# Designing a minibinder against a glyoxalase-like protein

A binder at this site had to satisfy the backbone hydrogen bonds along a strand edge, cover the greasy side chains beside it, and accommodate the charges around them. The target was a glyoxalase-like domain-containing protein from Actinomycetes, and the binder was a 74-residue miniprotein.

Target sequence: MILSRLSGAGSGFQTHFIAYRPGIDCHQPEALADFWCAALGFAVIERTAEFVSIGSPALRGEGGLMRSAGEGSGTPILTFARVPEGKGVKNRLHLDLTPHGVSQEEEVRRLIILGARPIDIGQGIQEWVVMADPEGNEFCVLPDR

Starting binder: PKREIAIRIDDLNFGEVREILRSLRESGFPVPLEPLEEEFEDDDPVYDMYIYVEDGELYVEFYTEKGYYRLRLR

Structure prediction before any mutation:
Amino acid sequence: MILSRLSGAGSGFQTHFIAYRPGIDCHQPEALADFWCAALGFAVIERTAEFVSIGSPALRGEGGLMRSAGEGSGTPILTFARVPEGKGVKNRLHLDLTPHGVSQEEEVRRLIILGARPIDIGQGIQEWVVMADPEGNEFCVLPDR
Amino acid sequence: PKREIAIRIDDLNFGEVREILRSLRESGFPVPLEPLEEEFEDDDPVYDMYIYVEDGELYVEFYTEKGYYRLRLR
């Protein structure tokens, strides 16, 4: 409920799965899910006519959606749901990504090749890079570790 | 290479934090809502809230003018 209000989309999926299963309202769920699978190293774990859910490949084979918070891979499940025409309000919810094994600059370049773009939303000079996915959802790439 | 992932939510008030925490409790996490409800009013600003897993444990952090709060929910 609160996350659907924060996103401005009004979709019930977001509020139902808030506990480490963020819902993303989008125009093209399969294309956006493909971007995030490539970006995160995730796989499709469930697909219906209404949504695509992605998560760690280790979550496959358990059937349907599954909870992963604190019990599985330590990564969230992302659910991409198609929204009706005219519901393109941007989310206040963001993913923060910390790269391991590659530099921040290498990770940003990779994400650009996959279809993301760096953006300026008024953050000023910071050590993290604010980016948009192919549908304009904001996320950040933090300094690498 | 691996990516660590956190969910960040910006520019909240405590009422919104409370509803997120209530949703987590309804999902089965042991959220200590009542002490927070005694400390905060719904309109109190919350700058950022983070939800993430670290070492197999679910955490919620939020930052307010009254201080920093970190909840271990497992």

The binder's first strand paired with the target strand around H94, D96 and T98, while its helix and other strands lay near target A19 and Y20. All structures and effects described here were computed, and none was confirmed by experiment. Each candidate was built from and compared with the template, meaning the best design up to that point. Edits always name binder residues.

## 1. D10S, E16W and F29D

Binder D10 hydrogen-bonded to target H94, binder E16 formed a salt bridge with target R92, and binder F29 rested against target A19. Replacing them together was expected to reduce affinity sharply. No reliable pose emerged, so the loss could not be assigned to any one edit. The starting design remained the template.

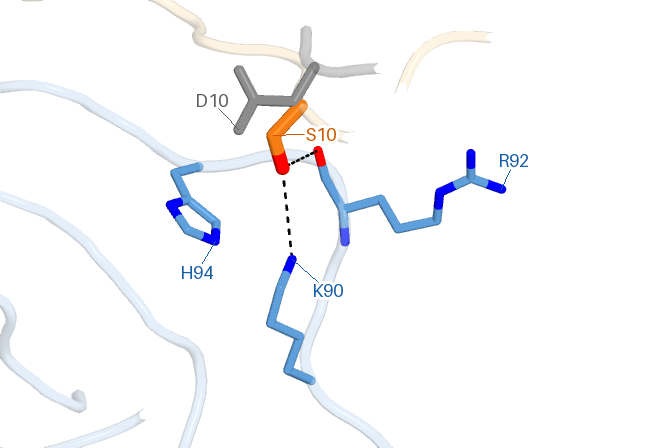
D10S near target K90, R92 and H94, with the old side chain gray, the new one orange and target residues blue. Only one of the repeated predictions is pictured each time, with dashes for its possible hydrogen bonds; the text goes by what most predictions agree on, which may be fewer bonds.

## 2. I9K

On the binder's first strand, I9 touched target L93. Lysine here was expected to reduce affinity greatly and was rejected. The complex could not be placed with confidence, perhaps because a charged group was poorly suited to these nonpolar surroundings.

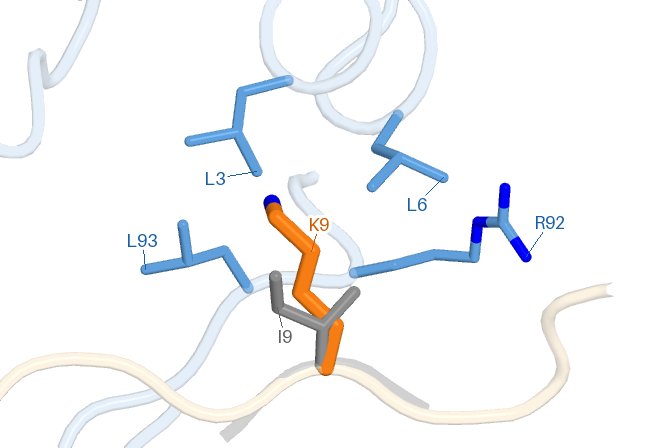
I9K, laid onto the earlier pose, near target L3, L6, R92 and L93.

## 3. I5H

Binder I5, on the same strand, nestled among target L40, F42, P76 and L97. A large reduction in affinity was expected for histidine, and the template stood. There was no dependable pose to inspect, but a flat, polar ring plausibly fitted this hydrophobic pocket worse than branched isoleucine.

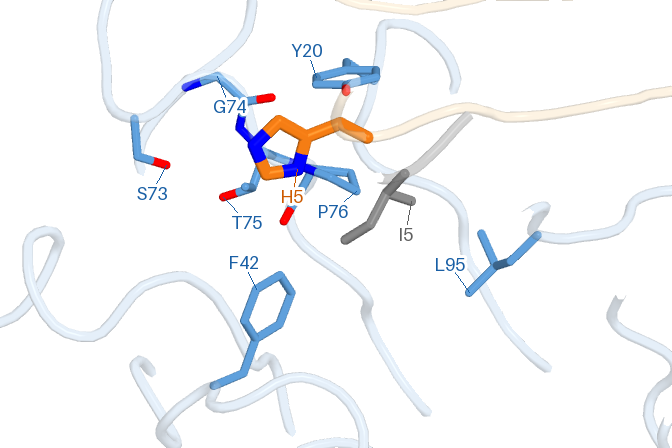
I5H, laid onto the earlier pose, near target Y20, F42, P76 and L95.

## 4. E16L

This candidate changed only E16, the binder helix residue that paired with target R92. It was expected to reduce affinity severely and was dropped. The pose was again uncertain. Leucine could not form the salt bridge, and losing that interaction may also have been enough to explain candidate 1.

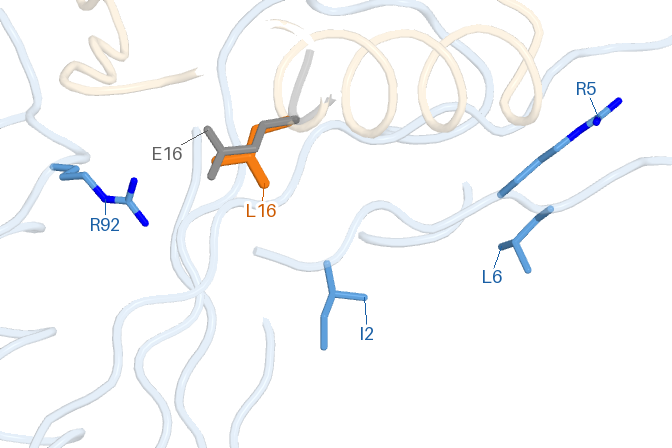
E16L near target I2, R5, L6 and R92.

## 5. K2L

Binder K2, just before the first strand, made a backbone hydrogen bond with target H100. Leucine was expected to enhance affinity, and this candidate became the template. The backbone bond persisted and no new contact appeared, so the contacts did not explain the gain.

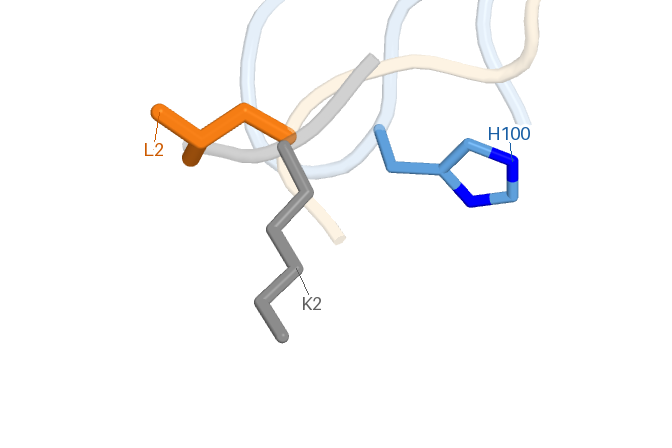
K2L beside target H100.

## 6. R3Y

In the first strand, binder R3 hydrogen-bonded to the backbone of target A39 and L40 and leaned on L40. It formed a salt bridge with target E107 but also sat near the like charge of target R110. The tyrosine edit was expected to enhance affinity and joined K2L in the template.

Binder Y3 packed against target L40, L97, T98, P99 and E107, and hydrogen-bonded to E107. Binder L2 now reached target L40, although binder I5 lost touch with target F42. The ring probably covered this patch better, while its hydroxyl supplied a polar partner without repelling R110.

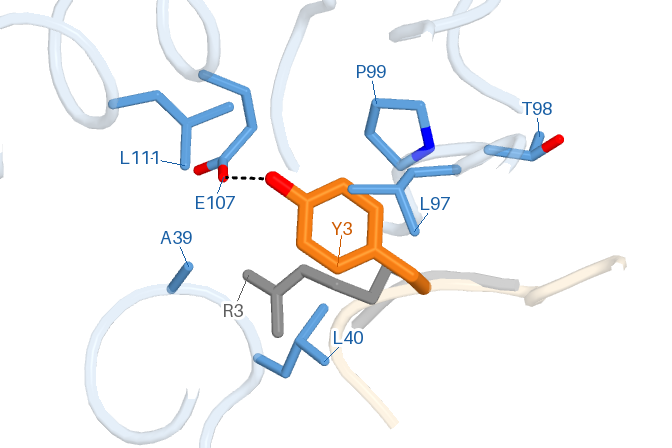
R3Y among target A39, L40, L97, T98, P99, E107 and L111.

## 7. V53A

Binder V53, in the second strand, contacted target Y20 and G74. Trimming it to alanine was expected to leave affinity about the same, so valine stayed. Alanine kept G74 but lost Y20, while binder I20 picked up target F17. The valine's contact with Y20 therefore seemed dispensable.

A contact between binder I9 and target L3 also disappeared. It did so in many later candidates with differing outcomes, making it a poor guide.

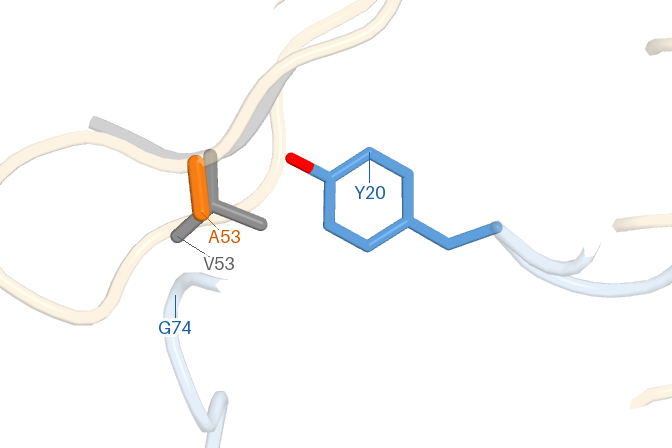
V53A near target Y20 and G74.

## 8. F29R

In this template, binder loop residue F29 had no consistent contact with the target. Little change in affinity was expected from arginine, which was not kept. It found no steady partner either, suggesting that the position lay outside the working interface.

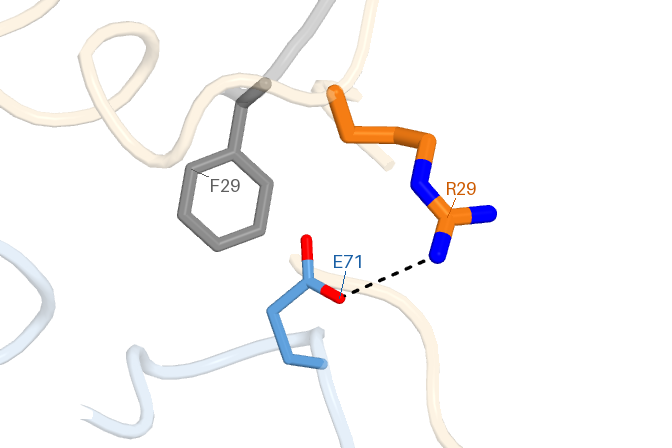
F29R near target E71, with the old binder laid onto the new pose.

## 9. L24E

L24 in the binder helix rested on target A19. With glutamate, expected affinity hardly moved, and the template was unchanged. The new side chain still touched A19 and added a hydrogen bond to its backbone, which may have offset the cost of bringing a charge there.

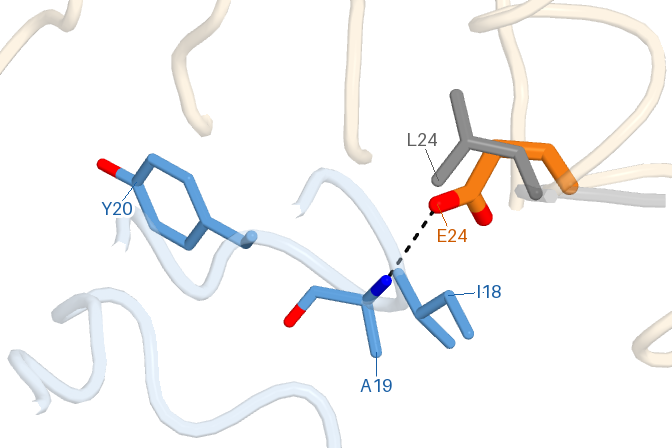
L24E beside target I18, A19 and Y20.

## 10. E4D, A6R and V53P

Binder E4 paired with the backbone of target T98, touched target H100 and R145, and formed a salt bridge with R145. Binder A6 paired with the backbone of target D96, and binder V53 contacted target Y20 and G74. Together, the edits were expected to have little effect on affinity and were set aside.

Binder D4 kept the salt bridge and added a hydrogen bond to target H100, while binder R6 made only the existing backbone bond. Proline lost target Y20, and binder I5 regained target F42. The edits may each have been neutral, or their effects may have cancelled.

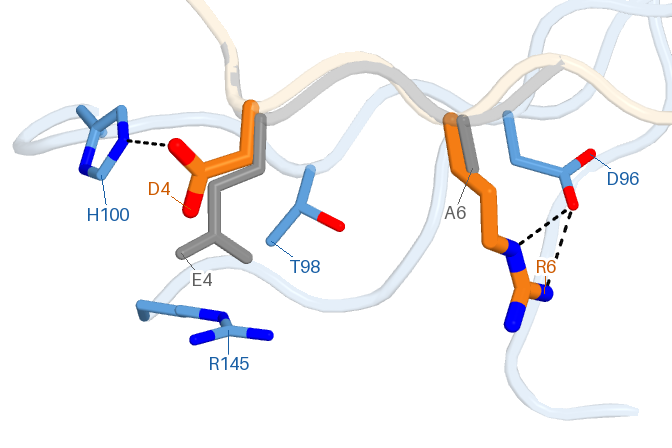
E4D and A6R near target D96, T98, H100 and R145.

## 11. D10T

Binder D10, at the end of the first strand, hydrogen-bonded to target H94. Threonine was expected to preserve affinity without enhancing it and was not adopted. It lost the H94 bond but made a backbone bond with target R92, so a carboxylate did not appear essential here.

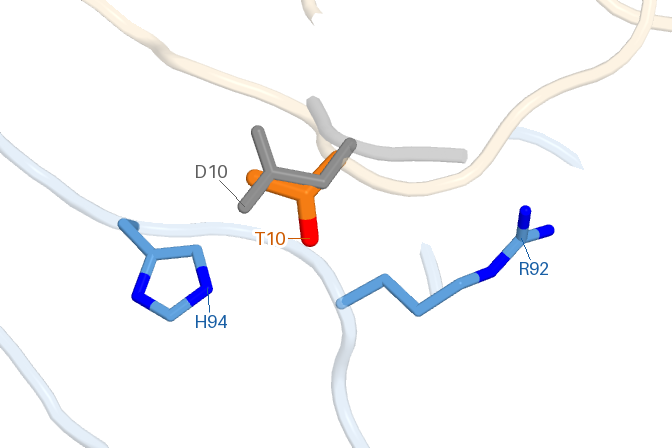
D10T near target R92 and H94.

## 12. Y3Q

Binder Y3 covered target L40, L97, T98 and P99 and hydrogen-bonded to target E107. Glutamine was expected to reduce affinity by a wide margin, so tyrosine stayed.

Glutamine still bonded to E107, touched L97 and added a bond to the target A39 backbone. However, it lost packing against L40, T98 and P99, the pose shifted, and binder L2 left target L40. Hydrogen bonds apparently could not substitute for the ring's broad coverage.

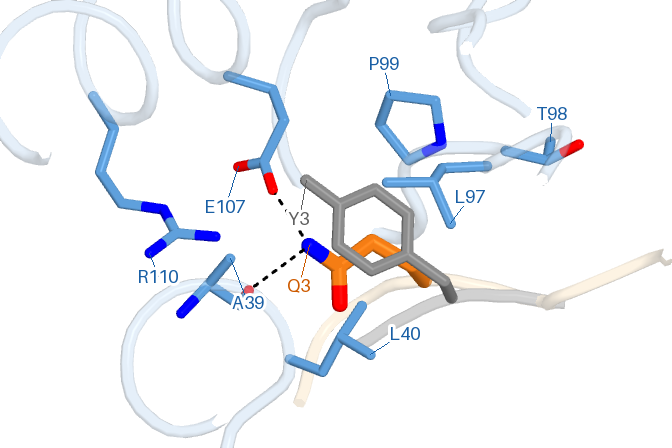
Y3Q among target A39, L40, L97, T98, P99, E107 and R110.

## 13. E26V

E26 in the binder helix had no lasting target contact. No appreciable change in affinity was expected for valine, and the template held. Valine likewise stayed clear of the target, which probably explained the indifference.

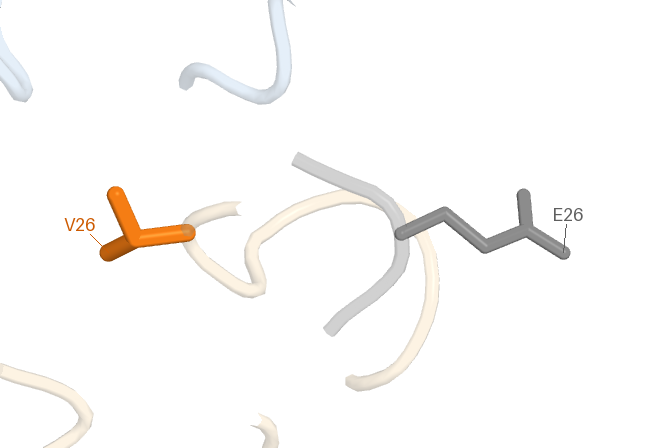
E26V, with the old binder laid onto the new pose and no target residue close enough to draw.

## 14. D11S, L12V and L58I

In the loop after the binder's first strand, D11 hydrogen-bonded through its backbone to target R92, which binder L12 only grazed. Binder L58, in the third strand, lay against target Y20. This combination was expected to reduce affinity and was discarded.

The loop contacts survived, but binder I58 lost Y20 and merely brushed target A19 as the pose shifted. Poorer packing there or removal of an acid near R92 could have contributed, though no edit was tested alone.

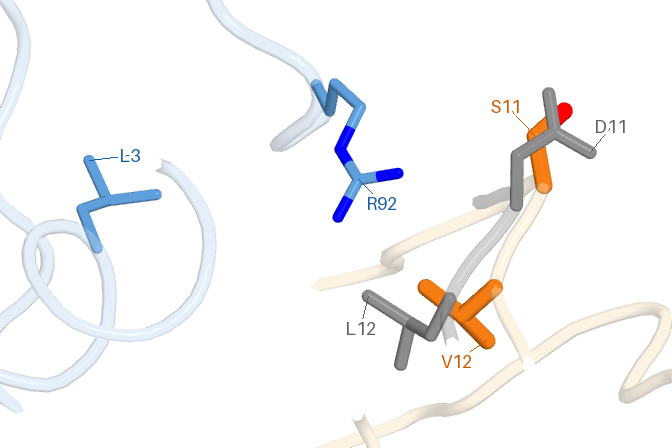
D11S and L12V near target L3 and R92.

## 15. Y3V, E26F and Y52L

Binder Y3 filled the patch between target L40, P99 and E107. Binder E26 had no stable partner, and binder Y52, in the second strand, only skimmed target Y20. The candidate was expected to reduce affinity, leaving the template in place.

Binder V3 touched only target T98, binder F26 reached target H16, and binder L52 made no steady contact. Binder L2, L24 and V53 also lost packing. Removing the ring at position 3 was a plausible cause, given candidate 12, but the other edits could not be ruled out.

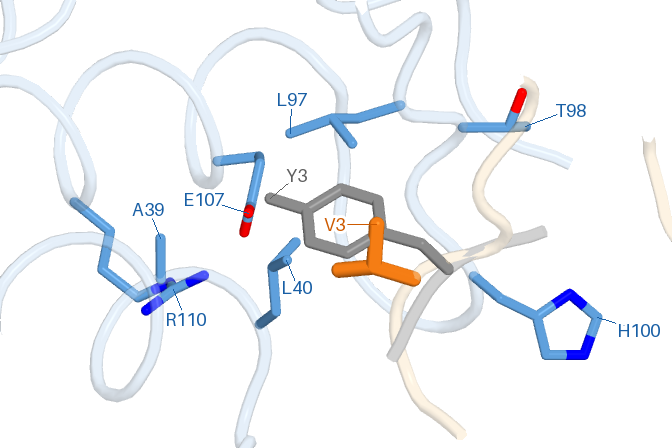
Y3V near target A39, L40, L97, T98, H100, E107 and R110.

## 16. E4G

Binder E4 lay against target H100 and R145, forming a salt bridge with the latter. Removing its side chain was expected to reduce affinity, and glycine was rejected. The backbone bond to target T98 remained, but the side-chain contacts vanished and binder L2 lost target L40. Glycine's flexibility may also have loosened the strand.

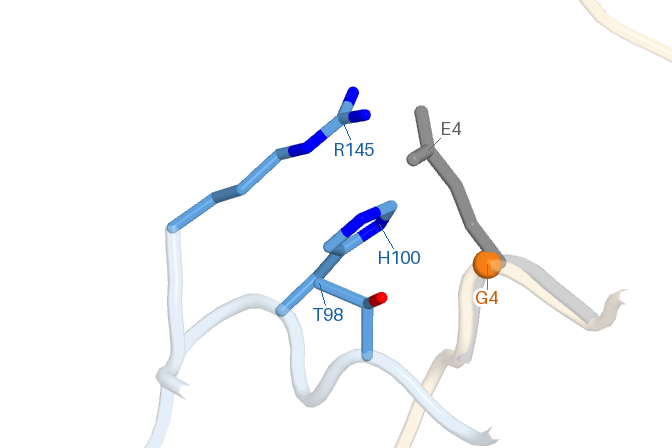
E4G near target T98, H100 and R145.

## 17. E4Y

The same binder glutamate, with its contacts to target H100 and R145, was next changed to tyrosine. Affinity was expected to stay roughly level, and the template was retained. Tyrosine kept the backbone bond and packed against target T98, H100 and R145. Packing could apparently replace the salt bridge, whereas glycine had offered neither.

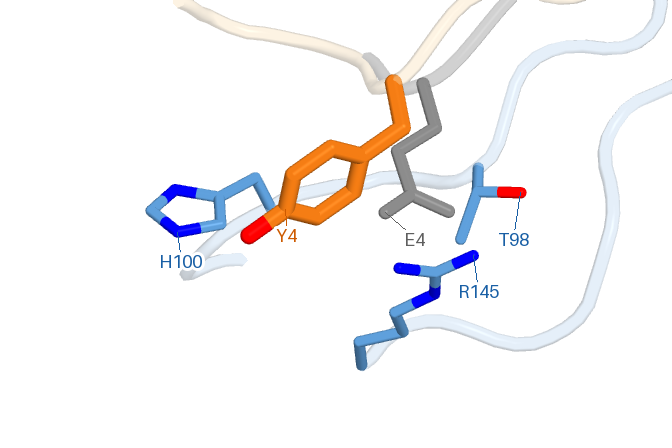
E4Y against target T98, H100 and R145.

## 18. E4D, A6R and L24F

Binder E4 engaged target T98, H100 and R145, binder A6 paired with the target D96 backbone, and binder L24 touched target A19. This set was expected to enhance affinity, and all three edits entered the template.

Binder D4 and R6 behaved as in candidate 10, while binder F24 reached target Y20 as well as A19. That wider aromatic contact was a reasonable explanation. However, L24F was never tested alone, and V53P might have masked a benefit from the other edits in candidate 10.

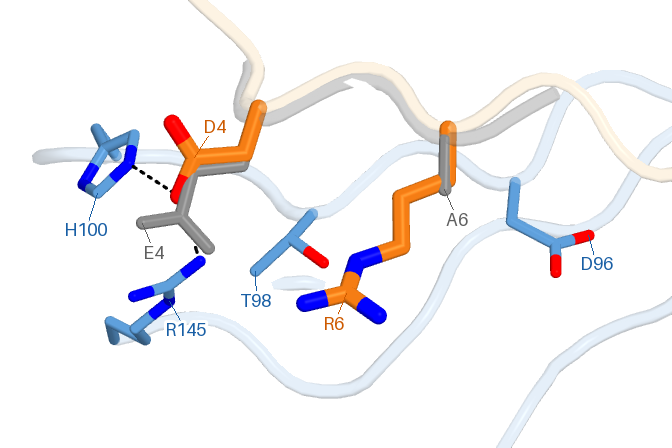
E4D and A6R beside target D96, T98, H100 and R145.

## 19. R18K

R18 in the binder helix had no persistent target partner. Lysine was expected to make little difference to affinity and was not carried forward. It preserved the charge and made no steady contact itself, although binder I9 regained contact with target L93.

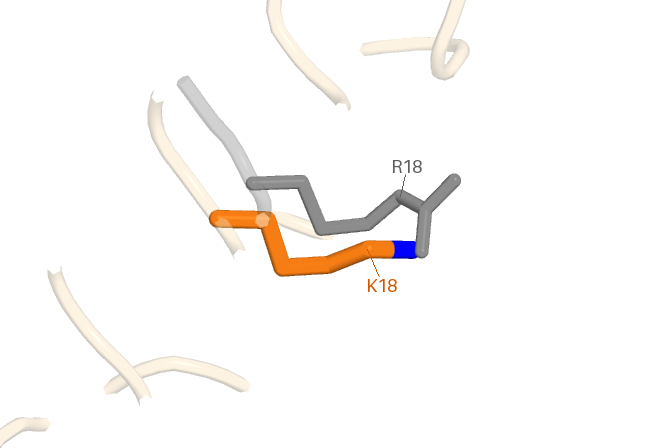
R18K, with no target residue close enough to draw.

## The final design and what the target favored

Candidate 18 was the best overall, carrying K2L, R3Y, E4D, A6R and L24F. Its interface was confidently modelled, and it was expected to enhance affinity greatly over the starting design.

Final binder: PLYDIRIRIDDLNFGEVREILRSFRESGFPVPLEPLEEEFEDDDPVYDMYIYVEDGELYVEFYTEKGYYRLRLR

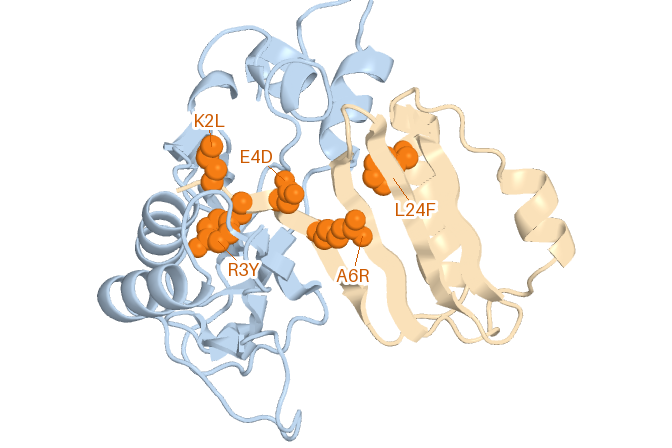
The final complex, with the target pale blue, the binder pale orange and side chains that differ from the start as orange spheres.

The predictions favored a binder strand paired along target R92 to H100, with side chains matched to the surfaces on either side. Position 3 did best with tyrosine, covering target L40, L97 and P99 while bonding to E107. Position 5 favored isoleucine in the neighboring hydrophobic pocket, and position 2 preferred leucine to lysine. Position 4 accepted an acid or an aromatic ring against target H100 and R145, and position 16 favored glutamate opposite target R92.

Binder I7 packed around target Y20 and L93, and binder R8 formed a salt bridge with target D96, but neither was varied. Phenylalanine at binder position 24 and leucine at 58 were worth keeping against target Y20, although the evidence came from combined edits. Binder positions 10, 18, 26, 29 and 53 tolerated the single substitutions tried.

The predictions argued against losing the ring at binder position 3, stripping position 4 to glycine, putting histidine at 5 or lysine at 9, and replacing the acid at 16 with a hydrophobic side chain.